A lone phenylalanine, the only aromatic residue in the site, sits on a helix among lysines, acidic side chains and the small nonpolar residues of nearby strands. It belongs to our target, a RelE/ParE family toxin from a type II toxin-antitoxin system of Pseudomonadota. Our binder is a nanobody.

The target sequence: MTLEPVSGAAKRAFDKLPKDAKEDFAKALQDVMNGRTPSMDFNPLNDLGKGIKGVIELKINGSPAYRTVYVAKFNNKVYLLHAFTKTTNGVDKQAMSVVVKRYKEIPK

The starting nanobody: EVQLVESGGGVVQPGGSLRLSCVASRITDSNFYIAWYRQTPGNQRDWLATISGSGDEYYADSVKGRFTVSRDNAKNTVYLQMNSLRPEDTALYYCRDLLYFYWGQGTLVTVSS

Predicted starting complex, target first:
């Protein structure tokens, strides 16, 4: 599989992460491109709305904490949907809204 | 800005060897991820191998044992050593920077008698 940002906005979101976080996420995304489970903490996002399935959130915990969100079920690609610094202790509703919007942008 | 230039492609007989190079300009440290892909006409690009900034190596099953990825940080260069080449290895070969999603322009490898 290849790794593709779904849009320029998704690419820019990932580019804003610190280099060390991007390297850690790249390692896990390499596992996903090989058809393997990511080699870091992750969380399936199952409650994003009708017809939205297979979305995974990769997690770097700590202070600060980081997230990268992908889906790997279309076009033999791993689509990067969003990346962000986690500033809340619960569901980041703004980030999840972005994930939903960008999921709908996947070429089909 | 990162620019990637592949080189070392050419024509080789089955069973032969080639070494491809990927030169990354404007990268000022040794911590980058470079992946090798290949593409035949009408098909998606296939992942072959990756080398991490720390030197970890990853291979697709289809090339494991025949291809070796390596890096020379002093030259900002990643290599793909291809041994025991087969006609099905004929393709356009690309390197890619996974951190910045850059692709090189590709280098053609032809394996034929």
């Amino acid at each position: 599989m290849t790794l593709e940002p779904v849009s320029g906005a998704a690419k820019r979101a990932f580019d804003k992460l610190p280099k060390d976080a991007k390297e850690d996420f790249a390692k896990a995304l390499q596992d996903v491109m090989n058809g393997r489970t990511p080699s870091m903490d992750f969380n399936p996002l199952n409650d994003l709305g009708k017809g939205i399935k297979g979305v995974i959130e990769l997690k770097i915990n700590g202070s600060p904490a980081y997230r990268t969100v992908y889906v790997a079920k279309f076009n033999n690609k791993v689509y990067l949907l969003h990346a962000f610094t986690k500033t809340t202790n619960g569901v980041d509703k703004q980030a999840m809204s972005v994930v939903v919007k960008r999921y709908k942008e996947i070429p089909k | 800005e990162v620019q990637l230039v592949e080189s070392g492609g050419g024509v080789v007989q089955p069973g032969g060897s080639l070494r491809l190079s990927c030169v990354a300009s404007r990268i000022t440290d040794s911590n980058f991820y470079i992946a090798w892909y290949r593409q035949t006409p009408g098909n998606q690009r296939d992942w072959l191998a990756t080398i991490s900034g720390s030197g970890d190596e990853y291979y697709a099953d289809s090339v494991k044992g025949r291809f070796t990825v390596s890096r020379d940080n002093a030259k900002n260069t990643v290599y793909l050593q291809m041994n025991s080449l087969r006609p099905e290895d004929t393709a356009l070969y690309y390197c890619r920077d996974l951190l910045y999603f850059y692709w090189g322009q590709g280098t053609l490898v032809t394996v034929s008698s």

However plausible they look, all the structures and binding effects here are computed, not measured. Numbering runs sequentially along each chain and follows no antibody scheme. Each design is compared with its parent, the best design up to that point.

Y33, in the binder's CDR1, rests against target A26 and K27. Does Y33F improve the predicted affinity?

Prediction: Yes, by a lot, and this becomes the parent. F33 keeps the same neighbours, while binder S54 and D56 gain a hydrogen bond and a salt bridge, respectively, to target K27, and binder Y37 bonds to the backbone of target M1. Shedding the hydroxyl may let the ring settle more comfortably on a nonpolar patch.

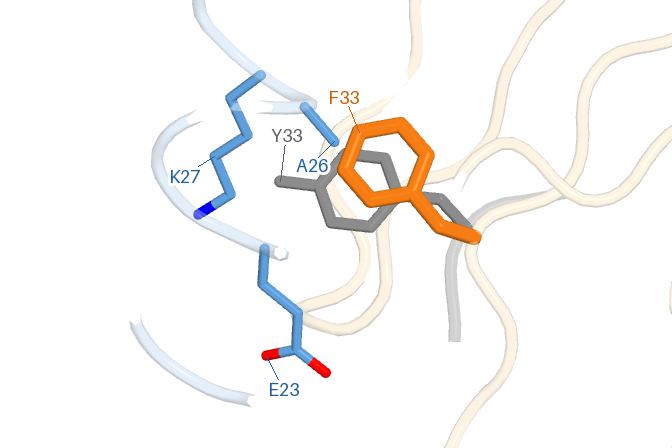
Y33F beside target E23, A26 and K27, with the old side chain gray, the new one orange and target residues blue. Dashes in these pictures mark polar contacts in a single prediction; the text follows the consensus of the predictions, so the two can differ.

Binder S30 grazes target K19, F33 lies on target A26 and K27, and D56 pairs with that same K27. Quick check on S30F + F33R + D56E: gain, loss, or wash?

Prediction: A large loss. R33 adds a salt bridge to target E23, E56 keeps its lysine partner, and F30 finds no lasting contact. The new hydrogen bonds from binder Y37 and S54 disappear. A charge may be a poor substitute for the ring at 33, though the mutations cannot be separated.

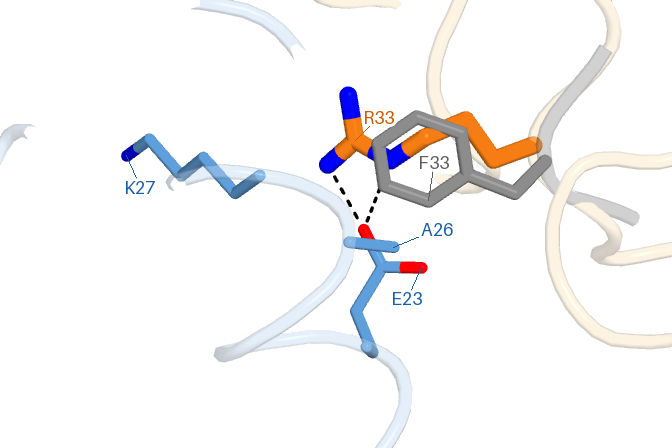
F33R with target E23, A26 and K27.

Binder F32 has no steady partner, S54 bonds to target K27, and F101 in CDR3 nestles among target L3, P5, K11, F14 and L80. What is the expected affinity change for F32Y + S54R + F101V?

Prediction: An increase, and all three are carried forward. The pose shifts. Y32 lies against target K19 and E23, hydrogen bonding to the latter, R54 forms salt bridges with target D20 and E23, and V101 touches only target P5. The binder appears to trade bulk in CDR3 for a better hold on the acidic part of the helix.

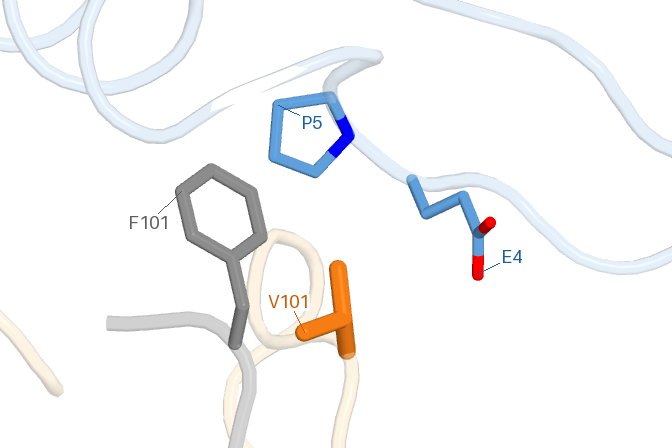
F101V near target E4 and P5, with the old binder laid onto the new pose.

Binder F33 now covers target K22, E23 and A26, R54 pairs with target D20 and E23, and V101 meets target P5. If F33N + R54N + V101H were built, would it beat the parent?

Prediction: Probably not; it would fall far short. No reliable binding arrangement emerges, so there are no new contacts to read. Giving up nonpolar packing and a positive charge together may simply cost too much.

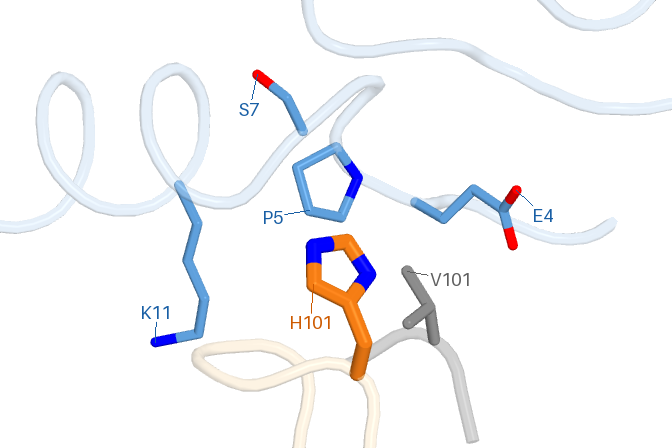
V101H laid onto the earlier design's pose, near target E4, P5, S7 and K11.

Binder Y32 leans on target K19 and bonds to target E23, while R96 hydrogen bonds to the backbone of target L3. Could Y32F + R96M improve the modelled affinity?

Prediction: No, it drops sharply. In a shifted pose, F32 loses steady contact and M96 settles against target M33. Neither new side chain can donate the hydrogen bond its predecessor made, which probably loosens the hold on both helix and strand.

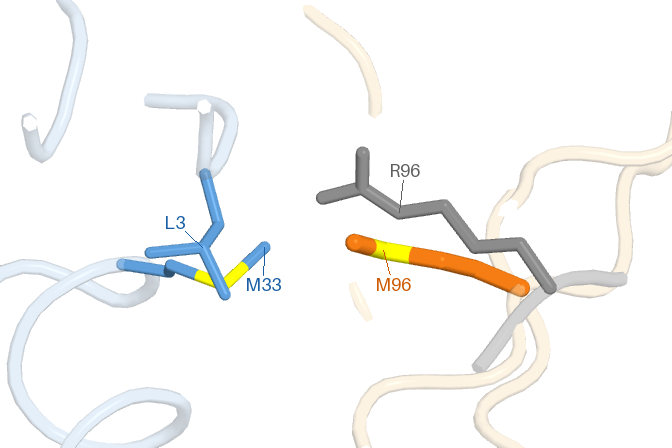
R96M with target L3 and M33, the old binder laid onto the new pose.

Y58, in the binder's CDR2, lies across target K27 and Q30. Is Y58W a gain, a loss, or a wash?

Prediction: A large loss. W58 touches the same residues, but binder W47 loses a backbone hydrogen bond with target M1, and binder F33 slides from target K22 toward K27. The larger ring may nudge the rest of the interface out of register.

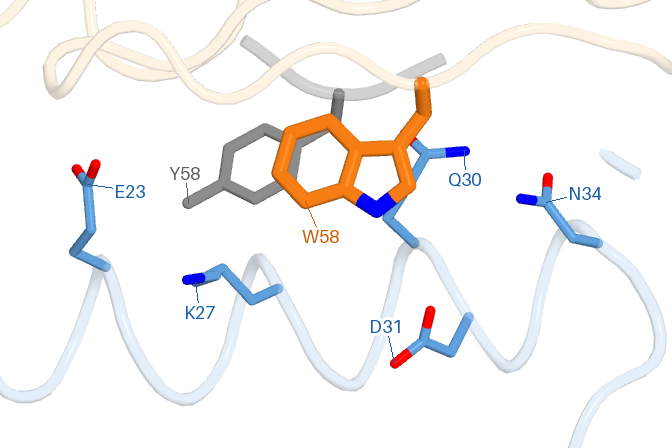
Y58W among target E23, K27, Q30, D31 and N34.

Binder F33 sits on target K22, E23 and A26, Y58 on target K27 and Q30, and L99 on target L3, K11 and F14. What affinity change should we expect from F33Y + Y58G + L99N?

Prediction: A decrease. Y33 hydrogen bonds to target Q30, and N99 to target D15 and the K11 backbone, but G58 hardly reaches Q30 and binder T50 loses its bond there. The new polar contacts seem not to repay the lost packing.

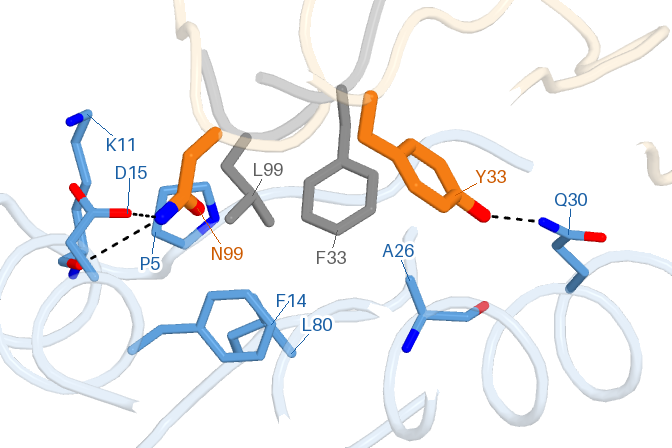
L99N and F33Y with target residues including K11, F14, D15, A26 and Q30.

Binder R54 pairs with target D20 and E23, and Y58 rests on target K27 and Q30. Would R54N + Y58F outdo the parent at binding?

Prediction: Probably not; it would fall short. F58 preserves the ring's contacts, while N54 offers a hydrogen bond to target E23 in place of the salt bridges. The missing charge is a plausible cause, though the missing hydroxyl could matter too.

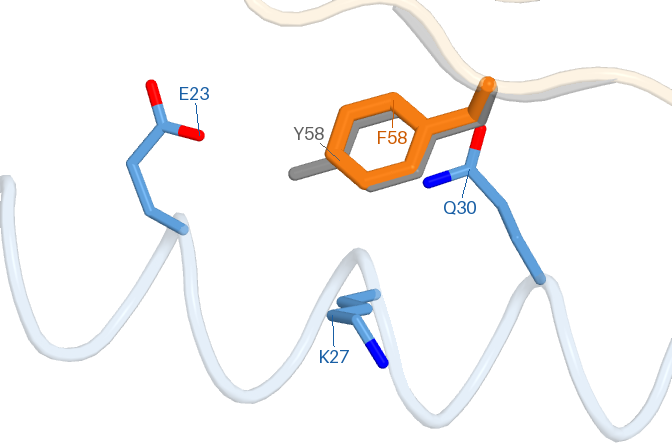
Y58F with target E23, K27 and Q30.

Binder N31 makes no stable contact, and D56 sits close to the like charge of target E23. Does N31S + D56N improve the predicted affinity?

Prediction: Yes, it improves, giving a new parent. S31 stays unengaged, and N56 hydrogen bonds to target E23, although binder R54 loses its salt bridge to that residue. Replacing repulsion with a neutral donor is the likeliest explanation, but D56N is not tested alone.

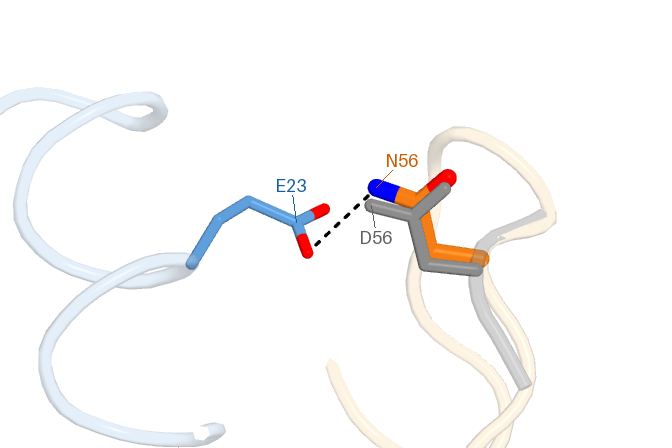
D56N beside target E23.

Binder Y58 now bonds to target E23 as well as lying on K27 and Q30. Y100 skims target E4, P5 and K11, and V101 touches target P5. Quick check on Y58V + Y100K + V101G: gain, loss, or wash?

Prediction: A large loss. The binder cannot be placed with confidence, so contacts offer no explanation. Shrinking both 58 and 101 may remove support from separate parts of the interface.

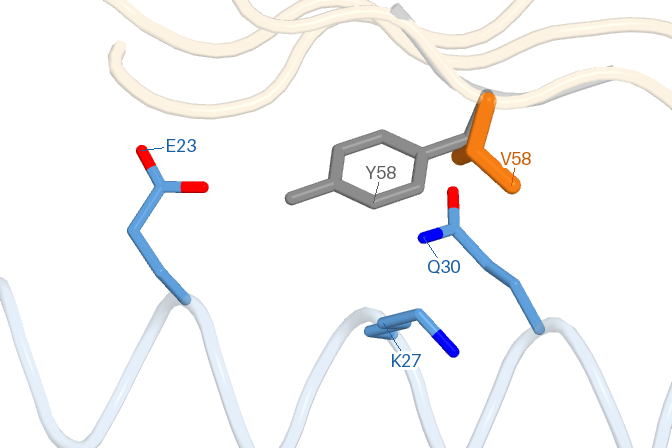
Y58V laid onto the earlier design's pose, with target E23, K27 and Q30.

Binder Y32 and Y58 both hydrogen bond to target E23, the first also resting on target K19, the second on K27 and Q30. What is the expected affinity change for Y32W + Y58E?

Prediction: A large decrease. The pose moves, W32 finds no steady partner, and bonds to the backbone of target M1 are lost. E58 makes a salt bridge with target K27 but also approaches target D31, so repulsion may offset the attraction.

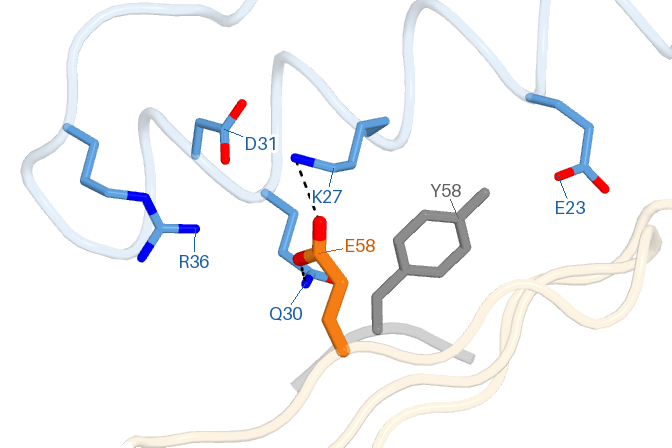
Y58E among target E23, K27, Q30, D31 and R36.

Binder V101 touches just target P5. If V101F restored the original phenylalanine, would it beat the parent?

Prediction: Probably not; it would fall far short. F101 again reaches target L3, P5, K11, F14 and L80, but the pose shifts, taking binder Y32 off target E23 and binder F33 off target K22. This single mutation supports valine in this background: the ring seems to win its local contacts at the expense of CDR1.

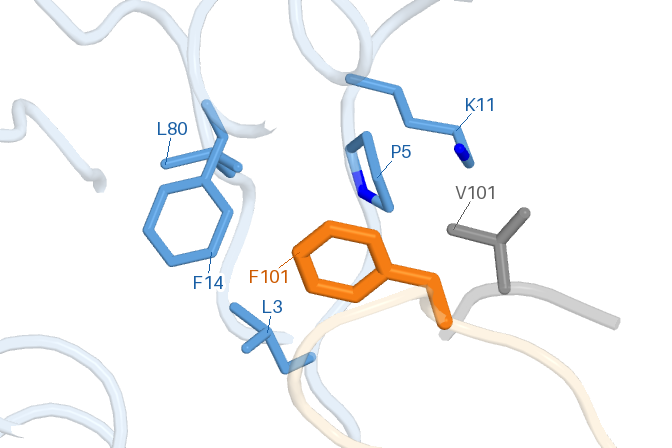
V101F with target L3, P5, K11, F14 and L80, the old binder laid onto the new pose.

Binder Y58 contacts target E23, K27 and Q30, while R96 holds the backbone of target L3 and pairs with target E4. Could Y58L + R96L raise the computed affinity?

Prediction: No, it drops steeply. No dependable pose is found. Leucine supplies neither hydrogen bonds nor charge, which may be the trouble at either position.

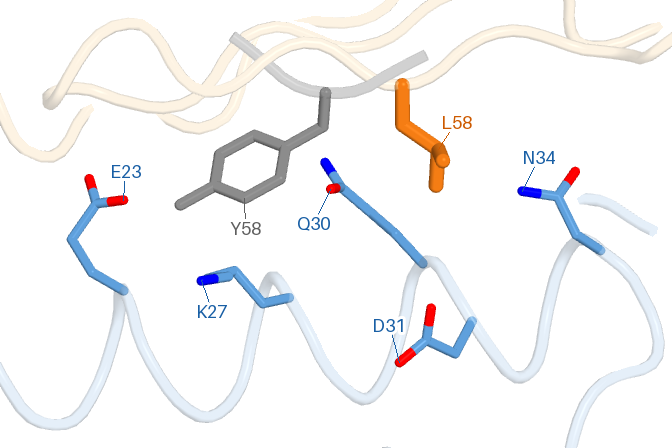
Y58L with target E23, K27, Q30, D31 and N34.

In CDR3, binder L98 touches target L3, and Y100 only brushes target E4, P5 and K11. Is L98M + Y100S a gain, a loss, or a wash?

Prediction: A gain, and this becomes the parent. M98 reaches target L3, F14 and A26, while S100 stays on the fringe. Binder W47 gains a hydrogen bond to target Q30 as Y58 loses its bond to target E23. Flexible methionine plausibly fits the nonpolar space between strand and helices better, though S100 may contribute.

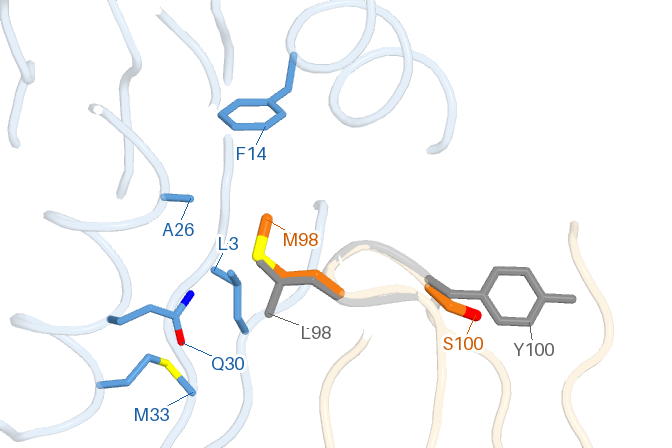
L98M and Y100S with target L3, F14, A26, Q30 and M33.

Binder S52 hydrogen bonds to target E23, which neighbouring G53 just grazes. What affinity change should we expect from S52K + G53L?

Prediction: A large decrease. K52 forms a salt bridge with target E23, but L53 has no lasting contact. Binder Y37 loses its bond to the target L3 backbone, W47 its bond to target Q30, and R54 its packing on target D20. This part of CDR2 may have little room for larger residues.

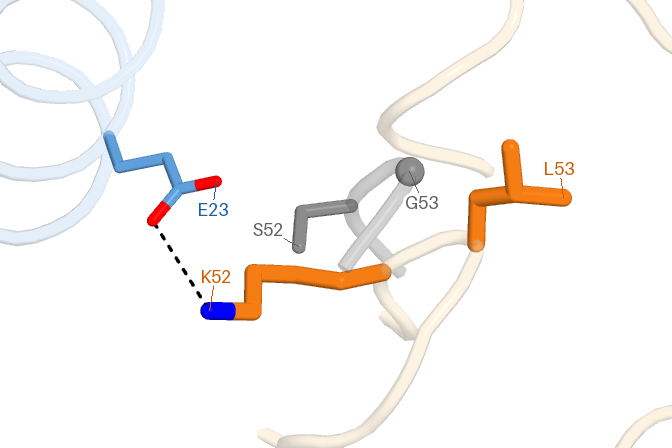
S52K and G53L beside target E23.

The parent still has S52 bonded to target E23, with G53 at the edge of contact. Would S52N + G53N beat it?

Prediction: Probably not; it would fall far short. N52 keeps the hydrogen bond and N53 stays unengaged, yet binder Y37, W47 and R54 lose the same contacts as in the previous design. Both designs remove the glycine, so the loop may need its backbone freedom, a small residue at 52, or both.

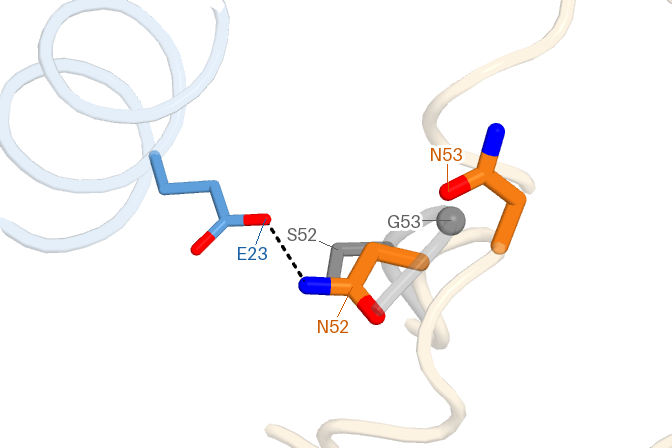
S52N and G53N beside target E23.

Binder Y58 lies on target K27 and Q30, and L99 is tucked among target L3, P5, K11, F14 and L80. Does Y58D + L99M improve the predicted affinity?

Prediction: No, it drops. D58 keeps only target Q30, M99 lets go of target L3 and P5, and binder W47 and T50 lose their hydrogen bonds to Q30. Both replacements appear to cover their patches less well.

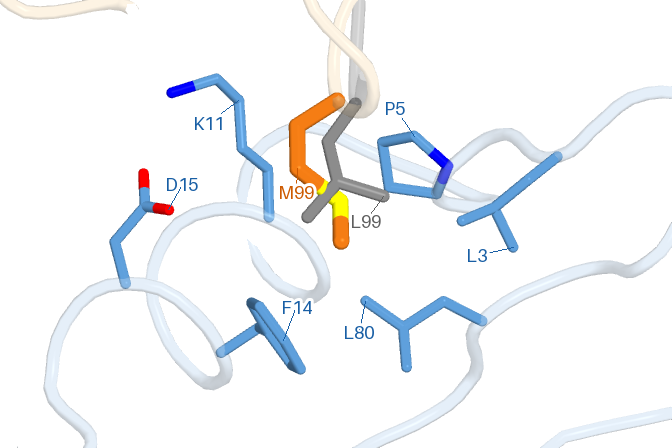
L99M among target L3, P5, K11, F14, D15 and L80.

The best design overall is therefore the one that added L98M + Y100S. It carries N31S + F32Y + Y33F + S54R + D56N + L98M + Y100S + F101V, has a confidently modelled interface, and is predicted to bind far better than the starting nanobody.

Its sequence: EVQLVESGGGVVQPGGSLRLSCVASRITDSSYFIAWYRQTPGNQRDWLATISGRGNEYYADSVKGRFTVSRDNAKNTVYLQMNSLRPEDTALYYCRDMLSVYWGQGTLVTVSS

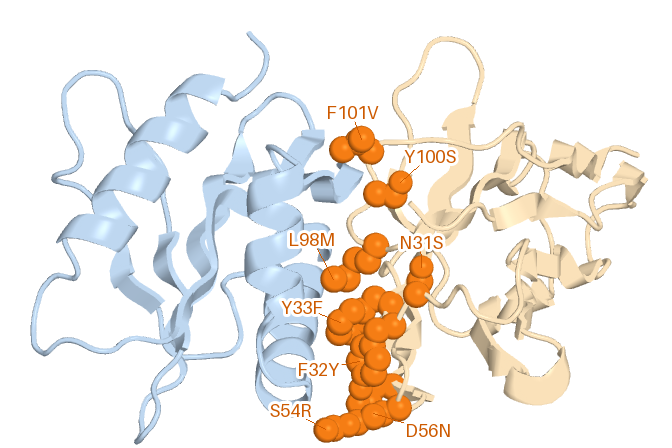
The whole final complex, with the target pale blue, the binder pale orange and the side chains that differ from the start as orange spheres.

So what does this target want? Around target D20 and E23, the predictions favor hydrogen bond donors and a well-placed positive charge: binder Y32, S52, N56 and R54. Along the same helix they favor phenylalanine at binder position 33 and tyrosine at 58. Every design that replaces Y58 fares worse, although only tryptophan is tested alone.

At the nonpolar patch around target L3, P5 and F14, they favor aliphatic side chains in CDR3, with M98 and L99 reaching in and a modest valine at 101. Binder R96 holds target L3 and E4, and framework residues including Y37 and W47 secure the target's first strand.

The predictions argue against extra bulk at binder positions 58 and 101. Less directly, since the evidence comes from combined mutations, they also discourage an acid at 56, enlarging S52 and G53, and replacing R96 with a nonpolar residue. Above all, they favor preserving the whole interface: a new salt bridge or a well-packed ring can come with weaker predicted binding when contacts elsewhere slip.